Designing a minibinder against the methyltransferase CheR2

Our target is the chemotaxis protein methyltransferase CheR2, or the portion of it with this sequence: MAFTYFFRDMHTLELIIKHVVPYIAGRSKVRVWDAGCAMGPEPYSLAMLFAENLGHFAFRNFHIDATDLDASNQFGKSICEGVYKEDALRRIPRDYFKKYFQPDGMSGCFKINELIRSKVFYQRHDLLSLQPVGYGFSLVLCKNVLLHFQPSERIEVIKMFHGALAPGGYFAMEQTQKMPQEIEHLFEQVTSDGQLFRKSV

The site combines helices and loops, with a hydrophobic patch beside an arginine-rich stretch. We start from this 85-residue minibinder: QNHVSPENKEFIKRLEKLQDRFRDGEKDDKFEKDLRDLLDEIQEKKGISGSKFMKAFEASKSGSKLKEIIVLEQFENVIEQLKAQ

The predicted pose of the binder on its target:
Amino acid sequence: MAFTYFFRDMHTLELIIKHVVPYIAGRSKVRVWDAGCAMGPEPYSLAMLFAENLGHFAFRNFHIDATDLDASNQFGKSICEGVYKEDALRRIPRDYFKKYFQPDGMSGCFKINELIRSKVFYQRHDLLSLQPVGYGFSLVLCKNVLLHFQPSERIEVIKMFHGALAPGGYFAMEQTQKMPQEIEHLFEQVTSDGQLFRKSV
Amino acid sequence: QNHVSPENKEFIKRLEKLQDRFRDGEKDDKFEKDLRDLLDEIQEKKGISGSKFMKAFEASKSGSKLKEIIVLEQFENVIEQLKAQ
């Protein structure tokens, strides 16, 4: 089972904010696809960062489609509840913790507040179905998932992500992954120090 | 199964206390000494390097939110390494 935590890989997250926020500024509706969301720290971290970097009205029209294969059907319950033990929240700066979390009962558990929780929409989804969960995404994020696929499967999944992106939309994956050579022409890598790509065609 | 040695459990508790002090805004010379002393002890006894951690801490003195998150990540990285031994 892959371990995840809040603000994992801040380098990639900061590159996303740097390039995607200007792209979505002024849009009336912003869709993000977080493919492989596990127990929720990743999409919630992303939502908090966009909340800090978008104006109030832009963030109102923002949402994340969070998906996972979730073979045991356990991740969706955790994401929807948005409840975490205090020990899992130590990576969160105190001001973000005070702003975005509230106590959940008496047991040292905290719940992400409605401002952030209302932006993340979970569904179970198999990437190998090659059926996107929607279209017109400004960002598709897929980290620590593609390594589990055969090379030909990775190509087909990334092509599906390309088709799901709005014109000029962005795709991001983990720092150790590489864009397959066969489909490099579909994207423009926007920086040499990260796996962040813009749809080119 | 999580079988963490009593010595590593103690190191983890000490790291968690320093992490809380950092989250509360402590970055002064006393905090820096306490952090360096603990990381040096962990390196000596457990072989876990603190050099990246101390570089991140020095950079965080600028007050950048990114630098603060990176320091919090270093706490968790050392804690996870101690749990894995």

Every structure, and every gain, loss or tie in binding, is computed rather than measured.

At the start, the binder's first helix faces the arginines, its D20 and D24 forming salt bridges with target R90 and R94. Its fourth helix covers the patch, with I69 against target F7, M10 and P93. Each round edits the best binder so far, which we call the parent sequence.

We begin with S64->D, after which the target is predicted to be bound better. Neither side chain at this loop position holds a lasting contact with the target. Binder Q19 gains a hydrogen bond to target R90, but nothing local explains the improvement. We keep D64.

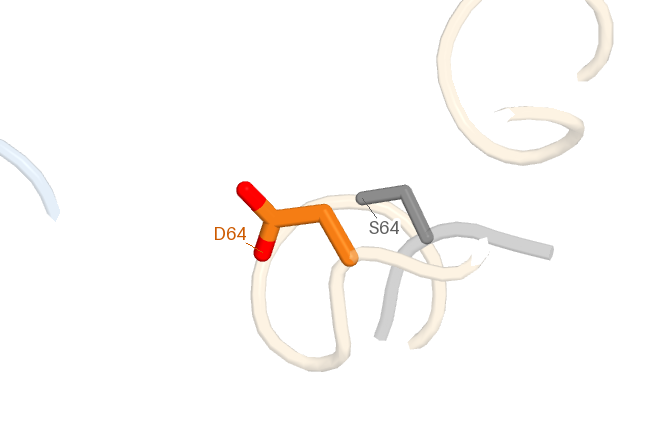
S64->D, with the old side chain gray and the new orange; target residues, blue in these close-ups, are too distant to appear here. In every panel, a dashed line is a polar contact in that particular model; the text follows the consensus of the predictions, so the two can differ.

With E68->R, in helix 4, the modelled association seems to deteriorate sharply. The glutamate has no steady partner, and the variant cannot be placed reliably, so contacts offer no explanation. The parent sequence stands.

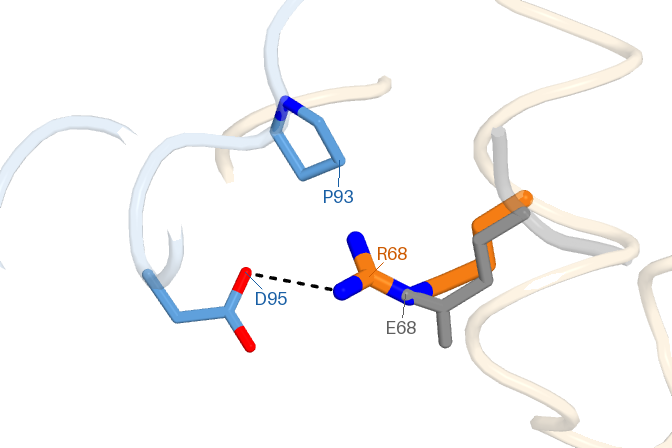
E68->R with target P93 and D95.

With D20->E, predicted binding stays about where it is. The longer acid in helix 1 switches its salt bridge from target R90 to R94, while binder E16 and Q19 lose hydrogen bonds to R90. It looks like an exchange without profit, and D20 stays.

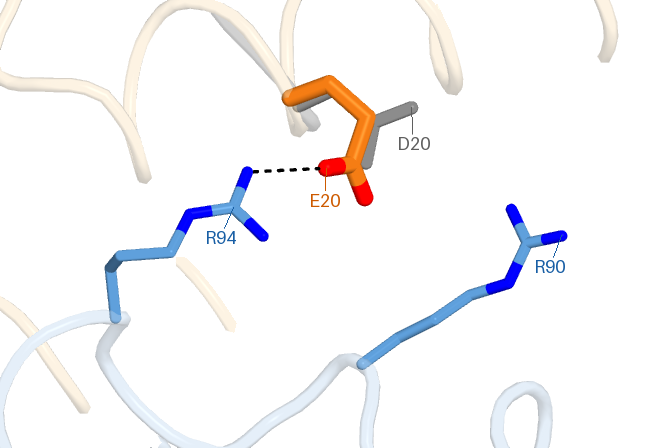
D20->E with target R90 and R94.

L66->P + K67->Y + E76->R makes computed binding much weaker, leaving no dependable complex. In the parent sequence, L66 rests against target M10, E14 and I17, K67 pairs with target E14, and E76 lies against target R91. Proline may distort helix 4, tyrosine removes a charge pair, and arginine could repel R91, but we cannot separate these effects. None is kept.

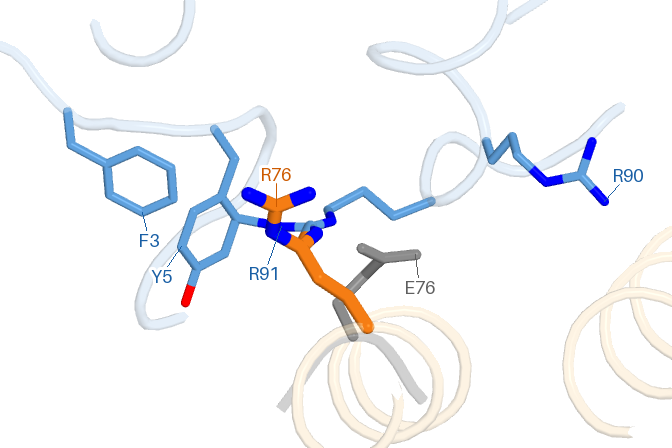
E76->R with target F3, Y5, R90 and R91.

I69->F leaves predicted binding essentially unchanged. The ring meets the same target residues as isoleucine, F7, M10, P93 and Y96, so the patch appears to accept either hydrophobic shape. Elsewhere, binder E73 gains a hydrogen bond to target Y5, while helix 1 loses contacts with target R90. The edit is set aside.

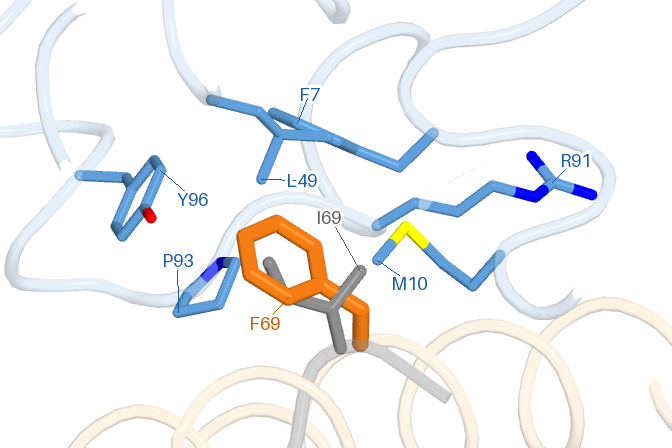
I69->F among target F7, M10, P93 and Y96.

With E76->D in place, the binder plausibly binds about the same, by prediction. The shorter acid still touches target R91 and adds a salt bridge to it, perhaps offset by binder Q19 losing its hydrogen bond to the backbone of target R90. We retain E76.

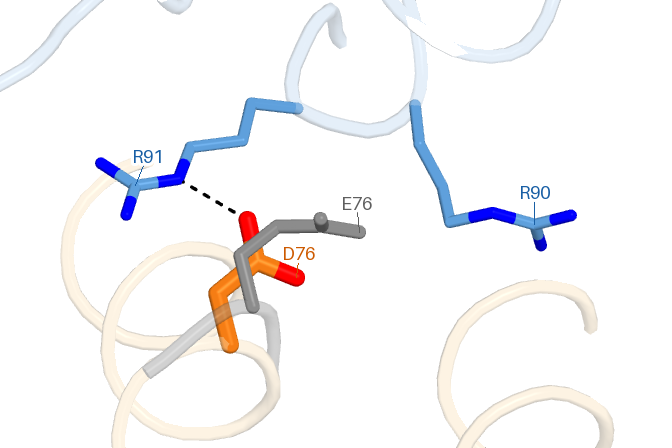
E76->D with target R90 and R91.

Following R23->M, we expect the target to be bound far worse. From helix 1, R23 hydrogen-bonds to the backbone of target L89 and I92 and lies along R90 and R94, despite their like charge. Methionine's side chain cannot donate those bonds, which may be why no credible binding arrangement emerges. Arginine stays.

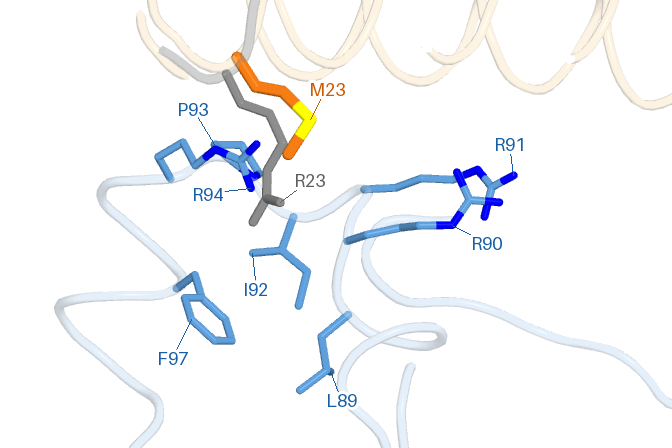
R23->M with target L89, R90, I92 and R94.

With K67->Q, the computed association seems to deteriorate, and the binder's placement becomes uncertain. Neutral glutamine cannot reproduce lysine's salt bridge to target E14, suggesting that this pairing helps hold helix 4. We keep the lysine.

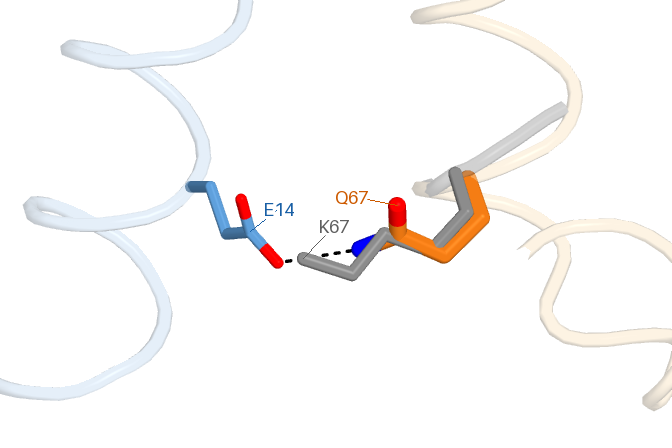
K67->Q with target E14.

With Q1->S + K67->R + E73->R, predicted binding goes down steeply, and no reliable complex is found. Binder Q1 has no regular partner, and position 67 keeps its charge. E73, in helix 4, hydrogen-bonds to the backbone of target D9 and M10 and pairs with R91, so its charge reversal is a reasonable suspect, though untested alone. All three edits are dropped.

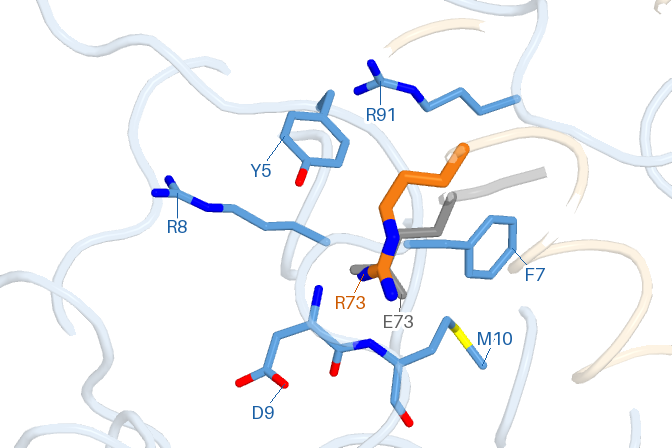
E73->R with target Y5, D9, M10 and R91.

R23->W + I69->Y + N77->Y makes modelled binding far weaker, with no trustworthy structure to inspect. Bulky rings replace R23, which bonds to the target backbone, and helix 4's N77, which hydrogen-bonds to target R91. Position 69 meanwhile brings a hydroxyl toward the hydrophobic patch. Any of these could hurt, and we discard the set.

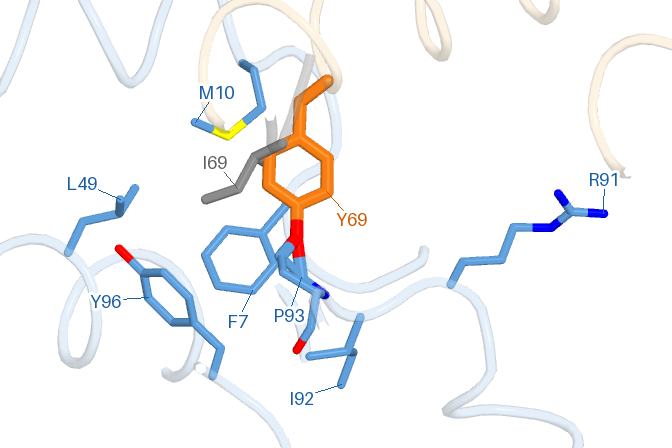
I69->Y among target F7, M10, L49, P93 and Y96.

Q19->E + R23->Y + K65->L greatly weakens predicted binding and leaves the docking unresolved. In the parent sequence, Q19 and R23 hydrogen-bond to the target backbone around R90, while K65, in helix 4, touches target P93 and Y96 and pairs with D95. Losing donors and a charge pair together may be too costly. The parent sequence remains.

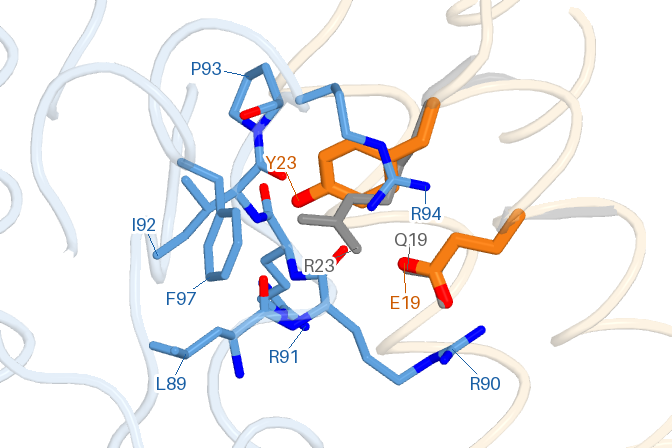
Q19->E + R23->Y, overlaid on the earlier design's pose, with target L89, R90, I92 and R94.

With Q19->N + R23->N + K65->N, the calculation suggests a much poorer binder, again without a settled position. Asparagine is polar but shorter than all three originals, so it may not reach the target backbone or D95. The blame cannot be divided, and nothing carries forward.

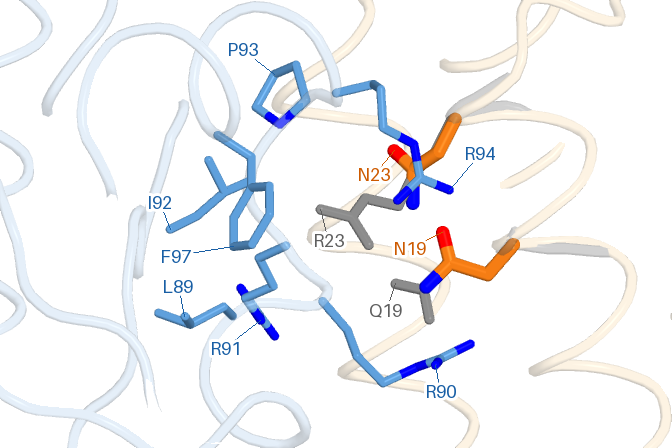
Q19->N + R23->N, overlaid on the earlier design's pose, with target L89, R90, I92 and R94.

Following D24->W, the target is predicted to be bound worse. This helix 1 position trades its salt bridge with target R94 for a backbone hydrogen bond to it and packing against target R94 and K98. Binder E16 and Q19 also lose hydrogen bonds to target R90. The added packing apparently cannot repay these polar losses, so D24 stays.

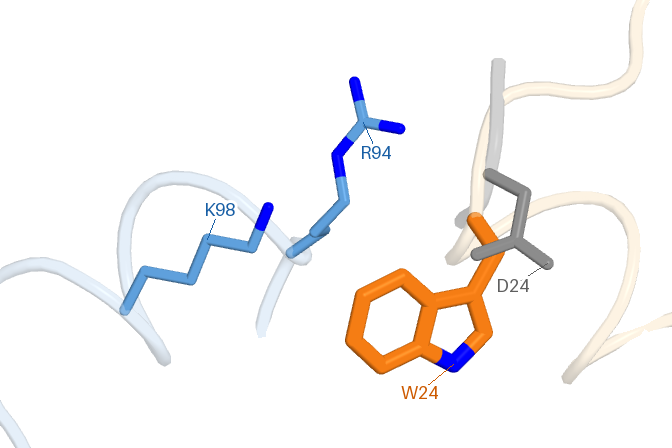
D24->W with target R94 and K98.

With E80->R, the modelled association seems to hold. Neither side chain at this helix 4 position engages the target consistently, which probably explains the tolerance for either charge. The edit is not adopted.

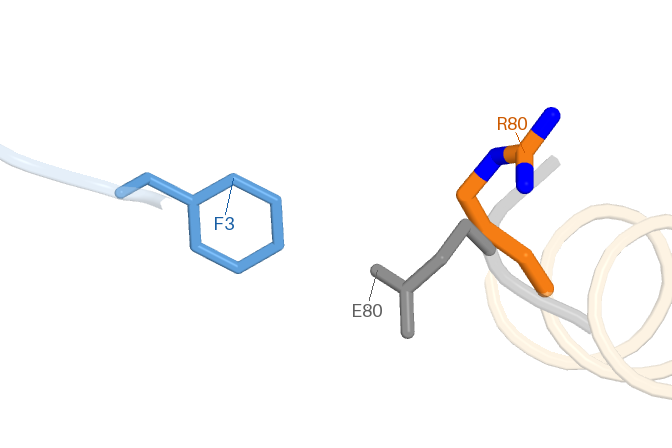
E80->R with target F3.

With E16->K, predicted binding goes up. The lysine in helix 1 preserves the packing and backbone hydrogen bond with target R90 and adds a salt bridge to target D87, while binder L72 picks up target I92. Reaching an acid beside the arginines likely supplies the benefit. K16 joins D64 in the parent sequence.

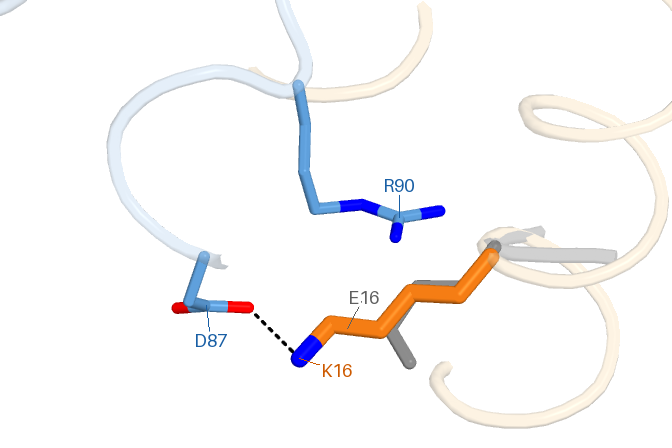
E16->K with target D87 and R90.

S51->D + E76->D + E80->D makes computed binding little different. Position 51, in helix 3, and position 80 have little or no target contact, and D76 preserves the salt bridges that E76 now makes with target R90 and R91. Gains along helix 4 may balance helix 1's lost contacts with R90. We leave these edits behind.

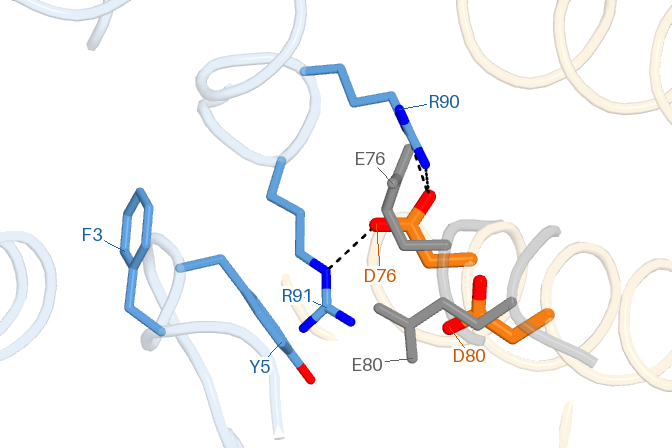
E76->D + E80->D with target F3, Y5, R90 and R91.

I70->T leaves expected binding about unchanged. Isoleucine in helix 4 sits against target M10, whereas the smaller threonine only grazes M10 and E14. That packing seems dispensable, but with nothing gained, I70 stays.

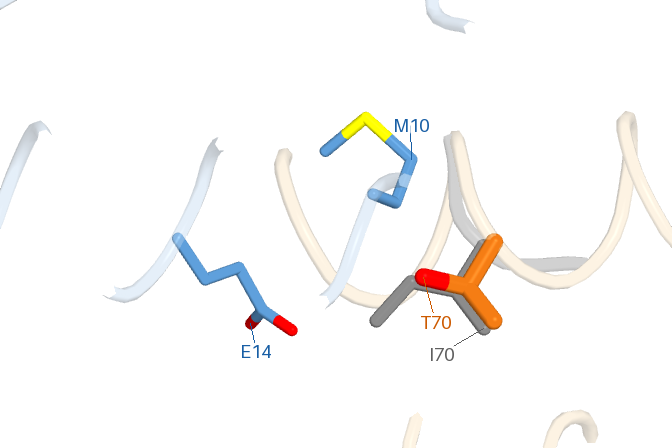
I70->T with target M10 and E14.

With E68->R + I69->F + I70->H in place, the binder is predicted to bind far better. Position 68, previously unengaged, now touches target P93 and pairs with D95, as binder K65 gives up those contacts. F69 adds target L49 to isoleucine's partners. H70 keeps target M10, reaches H11 and hydrogen-bonds to E14. On an earlier parent sequence, R68 alone was predicted to be very harmful and F69 alone neutral, and H70 is never tried alone. These neighbours may cooperate, but none can claim the credit. We keep all three.

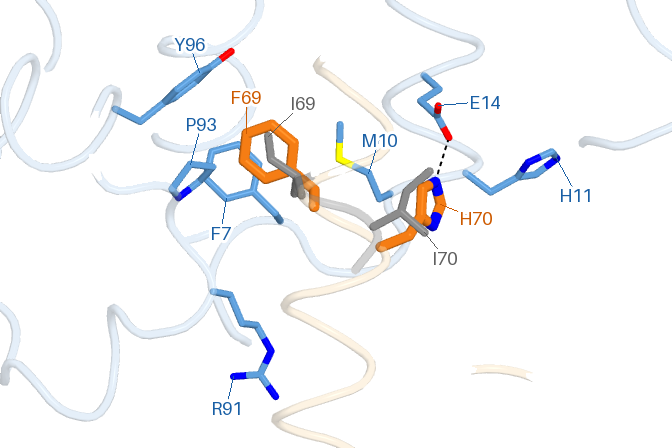
I69->F + I70->H with target F7, M10, H11, E14, P93 and Y96.

The best design overall carries E16->K + S64->D + E68->R + I69->F + I70->H. Its interface is confidently modelled, and its predicted binding is far better than at the start: QNHVSPENKEFIKRLKKLQDRFRDGEKDDKFEKDLRDLLDEIQEKKGISGSKFMKAFEASKSGDKLKRFHVLEQFENVIEQLKAQ

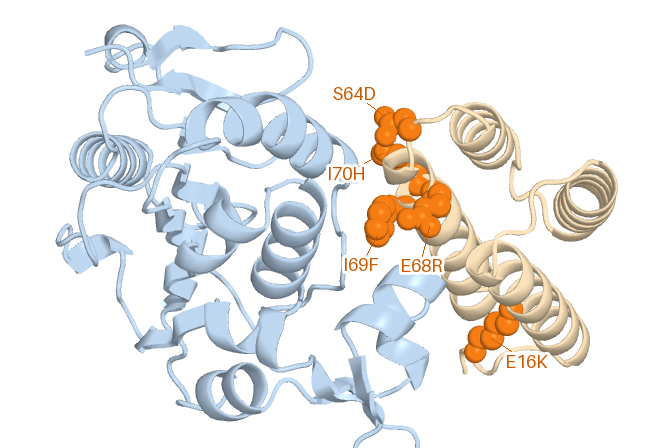
The final complex, with the target pale blue, the binder pale orange and side chains changed from the start as orange spheres.

So what does this target want? Along binder helix 1, the predictions favor polar side chains with the right reach: lysine at 16 for target D87, glutamine at 19 and arginine at 23 for the backbone around target R90, and acids at 20 and 24 for target R90 and R94. They also favor aspartate at binder position 64, for unclear reasons.

Along helix 4, they favor hydrophobic residues at 66, 69 and 72 over the patch around target M10 and P93, lysine at 67 for target E14, and either acid at 76 for target R91, with binder R68, F69 and H70 taken as a set. They argue against replacing binder R23, neutralizing K67 or trading D24's salt bridge for bulk. More tentatively, since these edits came in groups, they discourage proline within helix 4 and arginine at 73 or 76, facing the target's own arginines.